Q: What are the target and the starting binder?

A: The target is chorismate mutase from Kitasatospora, possibly just one domain of it: MTTVDPRITDLRQRIDALDEQLVAVLAERVAVVREVSRYKTDEASVKAPDRVEQVVAKVRALADGHGLPADLVERLYRLLIAELTAVELACVEERVAGRP

The starting design is a 90-residue minibinder: SMRELFRAKRKALESYPQFLKNLIAGNKKAAKKLYKKTMKLAKKVLKLVKEEEKHADELTEEQKYQVRLIKGQAEDIMAHLEKELKRLNQ

Modelled complex:
Amino acid sequence: MTTVDPRITDLRQRIDALDEQLVAVLAERVAVVREVSRYKTDEASVKAPDRVEQVVAKVRALADGHGLPADLVERLYRLLIAELTAVELACVEERVAGRP
Amino acid sequence: SMRELFRAKRKALESYPQFLKNLIAGNKKAAKKLYKKTMKLAKKVLKLVKEEEKHADELTEEQKYQVRLIKGQAEDIMAHLEKELKRLNQ
Repeated sequence: MTTVDPRITDLRQRIDALDEQLVAVLAERVAVVREVSRYKTDEASVKAPDRVEQVVAKVRALADGHGLPADLVERLYRLLIAELTAVELACVEERVAGRP
Repeated sequence: SMRELFRAKRKALESYPQFLKNLIAGNKKAAKKLYKKTMKLAKKVLKLVKEEEKHADELTEEQKYQVRLIKGQAEDIMAHLEKELKRLNQ
């Protein structure tokens, strides 16, 4: 029988706890972004919609502050945003182009 | 039409994540190929944006918002593609 070092088991448990936090925060972010979209009907929002570059600038600065590679964090966030946009695409199209 | 615009956006959003995945994985050859495909798709989105802008008076306020949003998204994709291509060619 192979025994695992208890220090490895403890570290894996800490990773699992962090993953729980990451998924919860991601879910909250998704919900907040969806709520913002429901209020983006005022004149200012219609004329100057938020751009992904503003989010990227902020997360690159956060990455620098935490000692993470900023290029990596940027690419992960662009992927996250693009995939979430794609998930919502059919619903947005039906609401905007296909409404009776 | 708005449906054509959304169809073009869908194709760009299918290609751009693949570019990003290959870029993250270090697959430079695949990333360069997907750069070309995604750039072409983003340019088509912008062409269709221009067509909708010609008839903006016929669009609802929500449709105008979506046209502006899609325009900015395509421009952001193109700018990011150019930034990453410079890194790949250096």

Q: Where do they meet?

A: The site is mostly helical. Binder helix 1 lies along the target from R75 to V96. Binder helix 3 runs from target R95 and V96, past the stretch from K40 to E53, to a charged patch around D71, E74 and R75. All structures here are computed, and so is every verdict on binding, which rests on those models and not on measurement.

Q: What does D76N do in binder helix 3?

A: It is predicted to be tolerated, with no real change, so the parent sequence stays. D76 forms a salt bridge with target R51 and touches V52, including a backbone hydrogen bond, but sits near the like-charged E53. N76 gives up R51 and V52, rests on P49 and hydrogen bonds to E53. The loss and the relief may cancel.

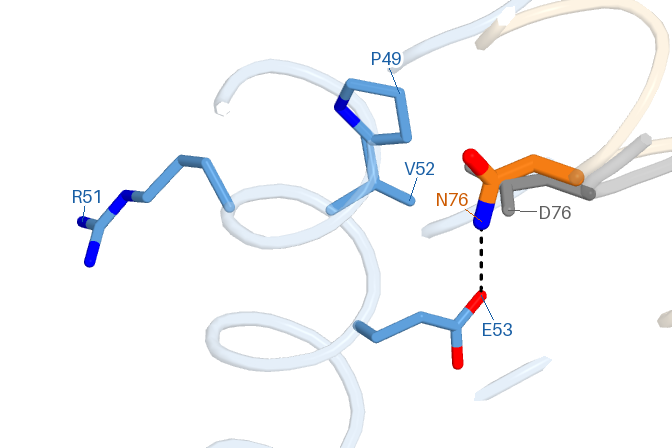
D76N with target P49, R51, V52 and E53, showing the old side chain in gray, the new one in orange and target residues in blue. The close-ups each come from a single predicted structure, whose polar contacts are dashed; the discussion ignores those that don't recur across predictions.

Q: And E62Q, in the same helix?

A: This design is predicted to bind far more weakly. E62 lies against target R95 and V96 and forms a salt bridge with R95. With glutamine, no reliable pose emerges. Since the swap keeps the size and removes the charge, that charge probably matters.

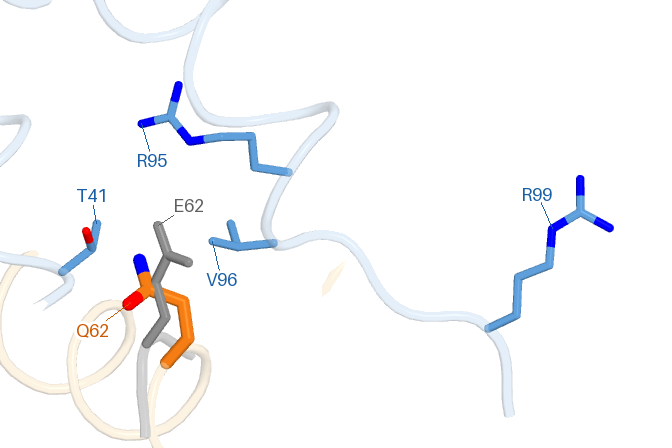
E62Q with target T41, R95, V96 and R99.

Q: What happens with Y65K?

A: The swap is predicted to impair binding severely. The ring of Y65 covers target K40, S45, V46 and P49, whereas lysine only grazes S37 and K40. A thin, flexible chain seems a poor substitute for that broad surface, and it brings positive charge near K40.

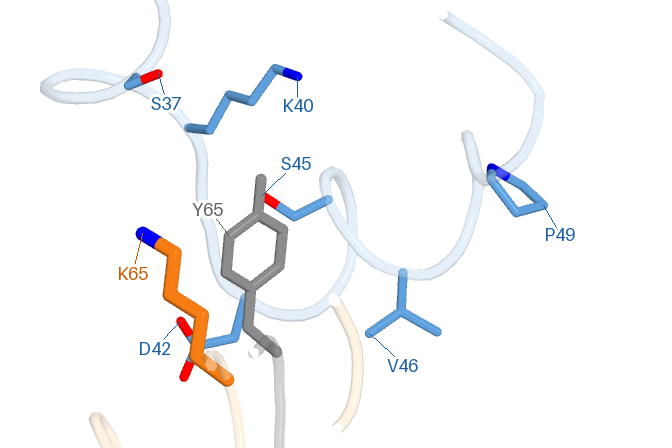
Y65K with target S37, K40, S45, V46 and P49.

Q: How does R68P fare, a turn further along?

A: It is predicted to destabilize the complex greatly. R68 hydrogen bonds to the backbone of target V46 and leans on P49. Proline merely touches V46, and binder Y65 loses target S45. Proline cannot donate that hydrogen bond, and it may also distort helix 3.

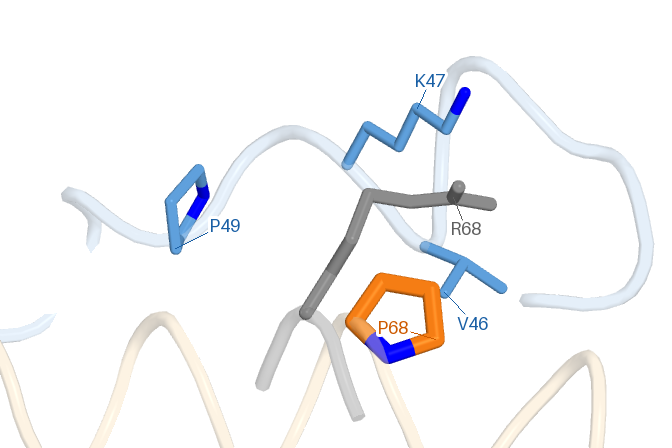
R68P with target V46, K47 and P49.

Q: What about R3D, at the start of helix 1?

A: It is predicted to be very damaging. R3 only brushes target E93 and A97, yet the variant has no dependable pose. Such slight contacts don't explain the result, though repulsion between aspartate and E93 is a possibility.

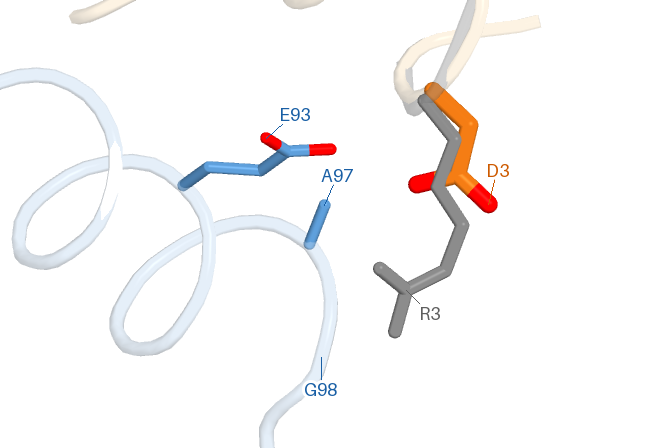
R3D laid onto the parent pose, with target E93, A97 and G98.

Q: Suppose L13W, Y65R and K83Y come together?

A: Much weaker binding is predicted. In the parent sequence, L13 sits on target T85 and A86, Y65 covers the patch around V46, and K83 pairs with E74. The model cannot place this design with any certainty, and the blame can't be divided among the swaps.

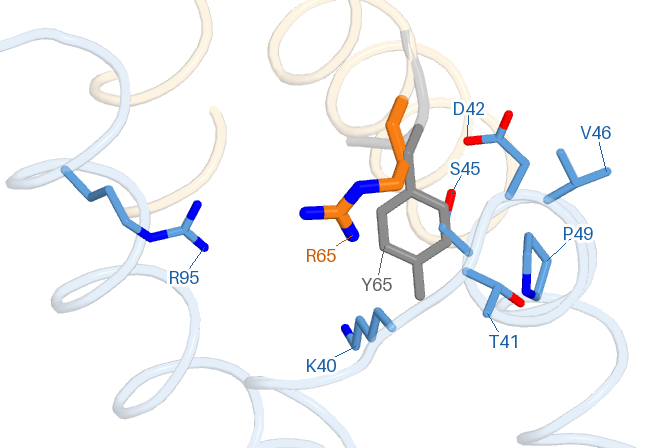
Y65R with target K40, S45, V46, P49 and R95.

Q: And M2E with E62L and H80S?

A: The combination is predicted to impair binding heavily, and its pose is unresolved. M2 hardly reaches target V96 and A97, while H80 rests on R78. Leucine at 62 cannot form the salt bridge to R95, which makes it a suspect, but it isn't isolated here.

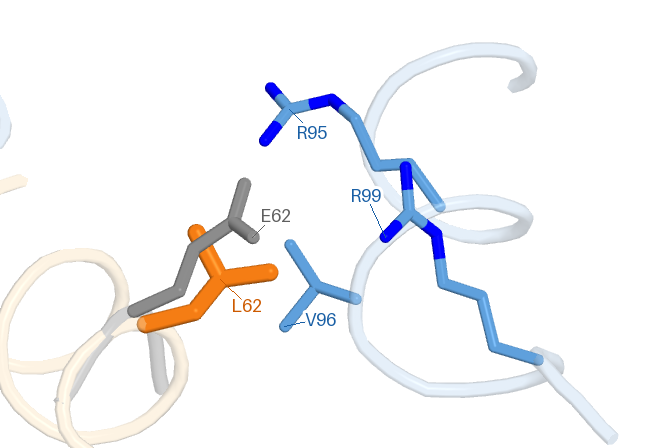
E62L laid onto the parent pose, with target R95, V96 and R99.

Q: What does Y65R do alone?

A: It is predicted to destabilize the complex sharply. Arginine keeps only target V46 from the tyrosine's patch. A new salt bridge between binder R87 and target E74 doesn't make up for it. As with lysine, a long positive chain appears unable to stand in for the ring.

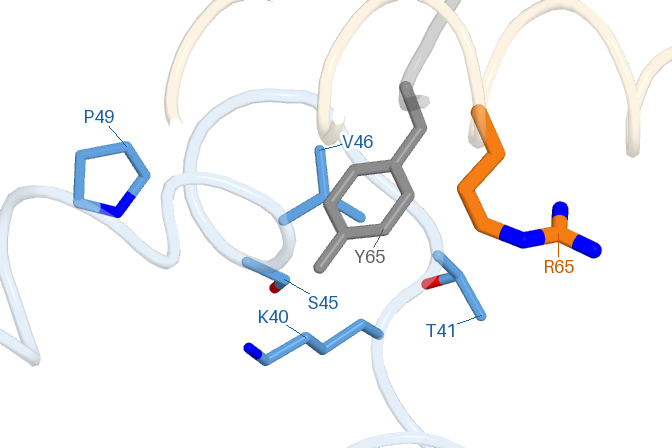
Y65R with target K40, S45, V46 and P49.

Q: How about E62Y, Y65G and K83Q?

A: This design is predicted to bind much more weakly. It removes the charges that pair with target R95 and E74, along with the ring that covers V46 and P49. No trustworthy pose remains, and any of these losses could contribute.

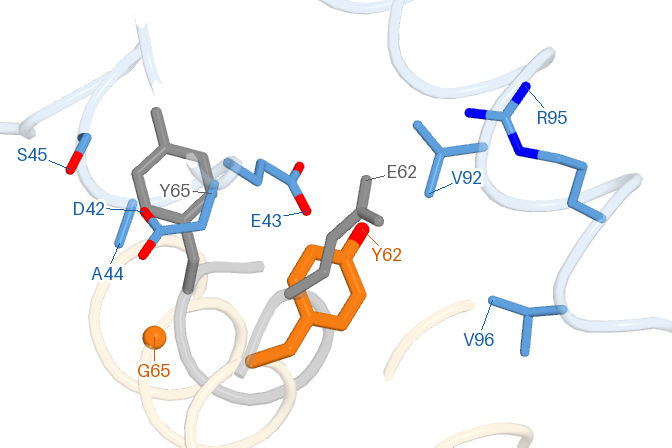
E62Y and Y65G with target D42, S45, V92, R95 and V96.

Q: What comes of K9M, P17I and H80N?

A: Together they are predicted to improve binding, and this design becomes the parent sequence. M9 lies on target L89, as the lysine did, but without a charge. P17 touched only E83, while I17 also reaches L79 and A82. N80 keeps the histidine's contact with R78 and adds a hydrogen bond to it. Binder I24 and I70 also pick up target L79 and L89, respectively.

More nonpolar cover suits these leucines, and replacing proline may steady helix 1, but no single swap can claim the gain.

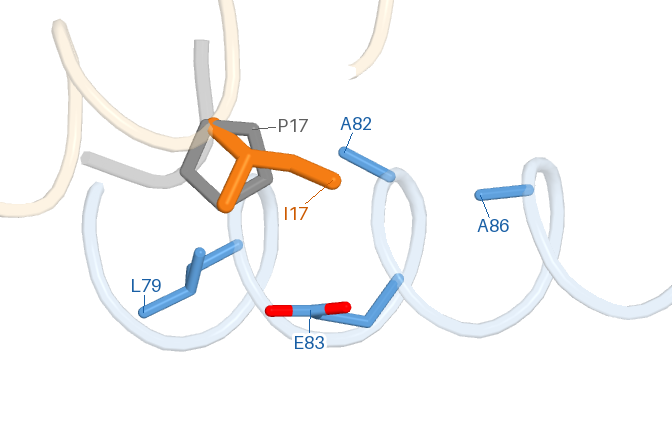
P17I with target L79, A82, E83 and A86.

Q: From that parent sequence, what do K21F, Q63R and N80S do?

A: They are predicted to be highly damaging, leaving no convincing pose. K21 lies on target L79 and pairs with E83, Q63 hydrogen bonds to the backbone of V96, and N80 to R78. Phenylalanine cannot form the salt bridge and serine may be too short for R78, but the individual effects are unknown.

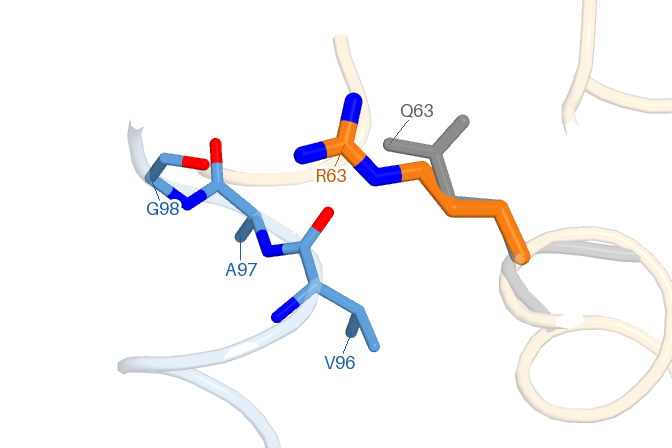
Q63R laid onto the parent pose, with target V96, A97 and G98.

Q: And F6L, L23F and I24F, all in helix 1?

A: The set is predicted to impair binding. L6 keeps target V92, E93 and V96 but loses L89. F23 loses the leucine's hold on R75, and F24 retains R75 while giving up L76 and L79. All three remain hydrophobic, so the trouble is presumably shape, though no one swap can be singled out.

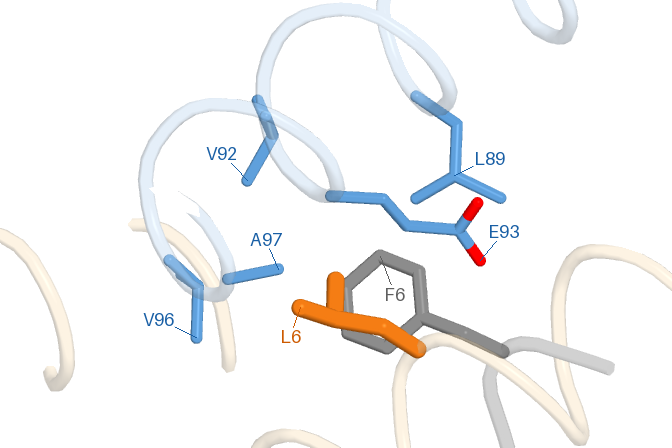
F6L with target L89, V92, E93, V96 and A97.

Q: What is the effect of Q66I in helix 3?

A: Predicted binding is essentially unchanged, and the swap is not kept. Q66 touches target V92 and V96, and isoleucine only V96. Elsewhere, binder L13 gains target A82 while binder M9 loses L89. Contacts seem to be redistributed without a net benefit.

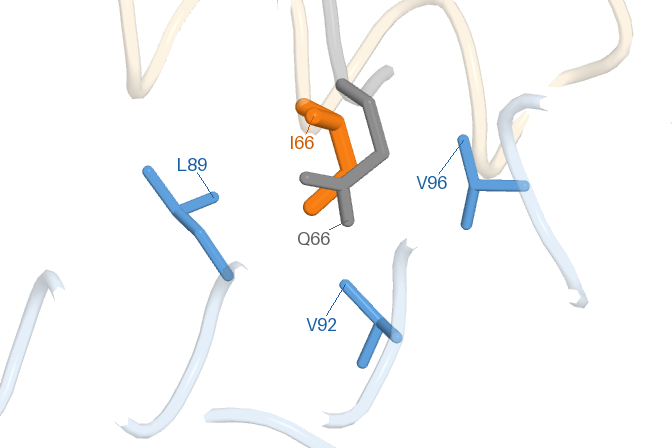
Q66I with target L89, V92 and V96.

Q: What about K21Y, E62F and E84I?

A: They are predicted to destabilize the complex severely, and the binder finds no settled position. The original residues form salt bridges with target E83, R95 and R75, respectively. Uncharged replacements can form none of these, which plausibly explains the decline without showing which matters most.

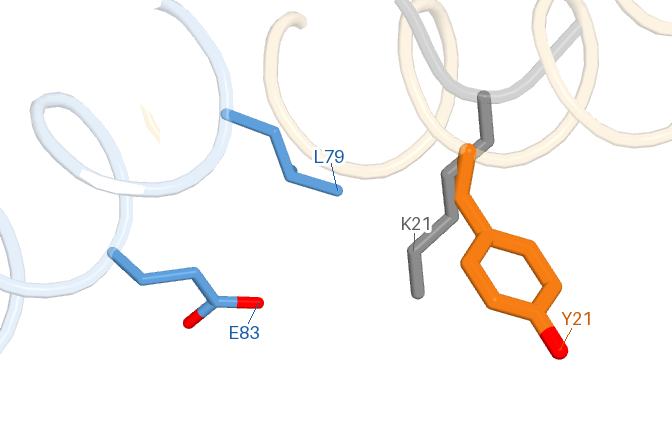
K21Y with target L79 and E83.

Q: What does D76N do in the present parent sequence?

A: Here it is predicted to be advantageous, and it is carried forward. In this parent, D76 touches target P49 and V52 and still sits near E53, but has no salt bridge to R51. N76 trades those contacts for a hydrogen bond to E53. Binder R68 shifts from target V46 to a salt bridge with D42, and binder Y65 regains S45. With no R51 pairing left to lose, removing the repulsion may now be a net gain.

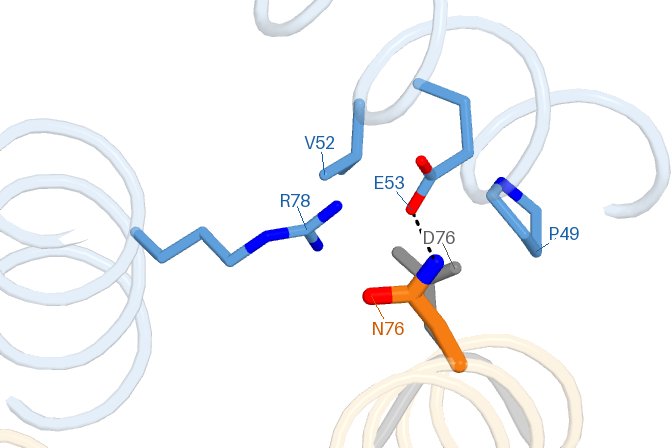
D76N with target P49, V52, E53 and R78.

Q: And M9W, in helix 1?

A: It is predicted to be tolerated, with no clear gain, so M9 stays. Tryptophan lies on target L89 just as methionine does. Binder R10 gains contact with L89 while binder I70 loses it, so the extra bulk apparently fits but adds little.

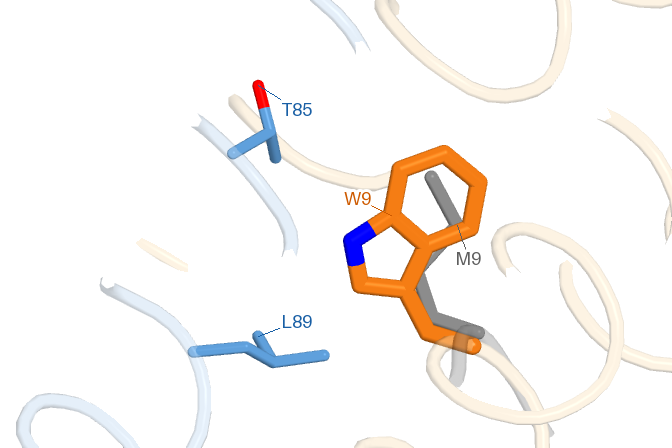
M9W with target T85 and L89.

Q: How does E62L behave by itself?

A: The design is predicted to bind more weakly. Leucine loses the salt bridge to target R95 and the contact with V96, and makes no lasting contact in return. Binder Q63 and Q66 also slip off target V96 and V92. As with E62Q, this suggests that the charge helps hold this end of helix 3 in place.

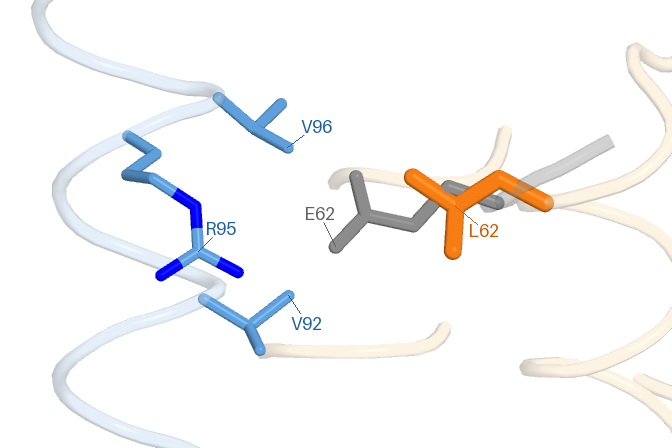
E62L with target V92, R95 and V96.

Q: What happens with R3M?

A: The swap is predicted to be neutral, and R3 is retained. Arginine skims target E93 and A97, and methionine only A97. The positive charge therefore looks dispensable, and the earlier R3D result may reflect the added negative charge, although the parent sequences differ.

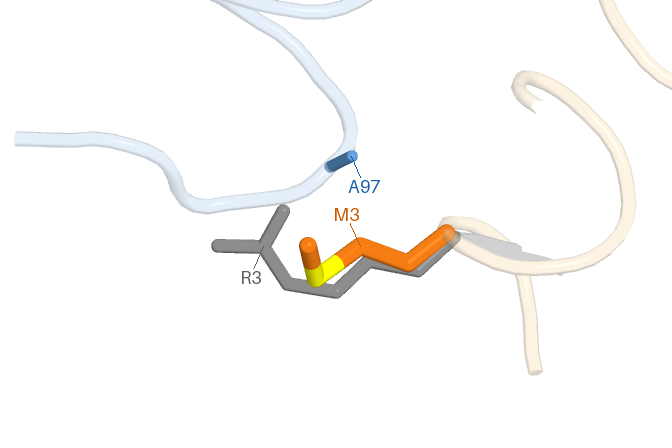
R3M with target A97.

Q: And L23K, further along helix 1?

A: A large loss of binding is predicted. L23 rests against target R75, but lysine makes no stable contact. Binder E84 also loses its salt bridge with R75, and binder I24 loses target L76. A positive charge beside R75 is probably unwelcome, and since phenylalanine also lost contact here, leucine's shape may matter too.

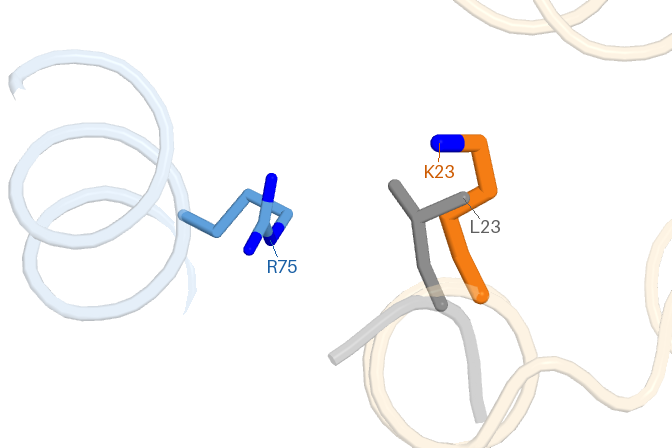
L23K with target R75.

Q: Which design is best overall?

A: The one carrying K9M, P17I, D76N and H80N. It is predicted to bind far more tightly than the start, and its modelled interface is confident: SMRELFRAMRKALESYIQFLKNLIAGNKKAAKKLYKKTMKLAKKVLKLVKEEEKHADELTEEQKYQVRLIKGQAENIMANLEKELKRLNQ

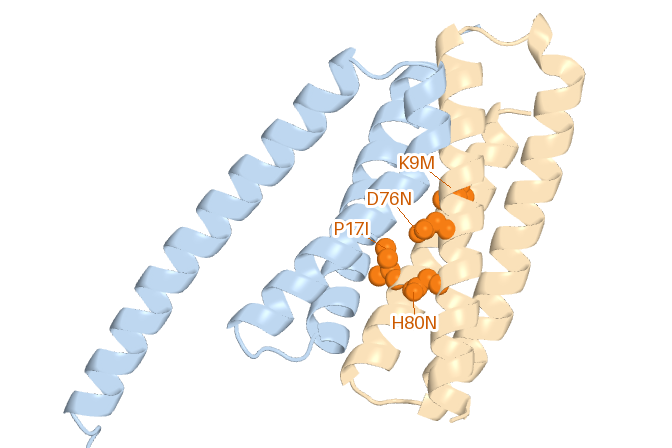
The whole final complex, with the target in pale blue, the binder in pale orange and side chains that differ from the start as orange spheres.

Q: What does this target want from a binder?

A: The predictions favor a largely hydrophobic face on helix 1. Binder F6 and M9 cover target L89, L13 sits on T85 and A86, I17 and L20 meet L79, and L23 and I24 lie against R75. Several of these are supported only by contacts or grouped swaps.

On helix 3, they favor an acid at 62 for target R95, the tyrosine ring at 65 near K40 and S45, and arginine at 68 for D42. Neutral hydrogen bonders suit 76 and 80, facing target E53 and R78, though the benefit at 76 depends on the surrounding sequence. Binder K21, K83, E84 and R87 add salt bridges to target E83, E74, R75 and D71, respectively.

Positions 3, 9 and 66 allow some variation. The predictions argue against an acid at 3, lysine at 23, loss of the charge at 62, lysine or arginine at 65, and proline at 68.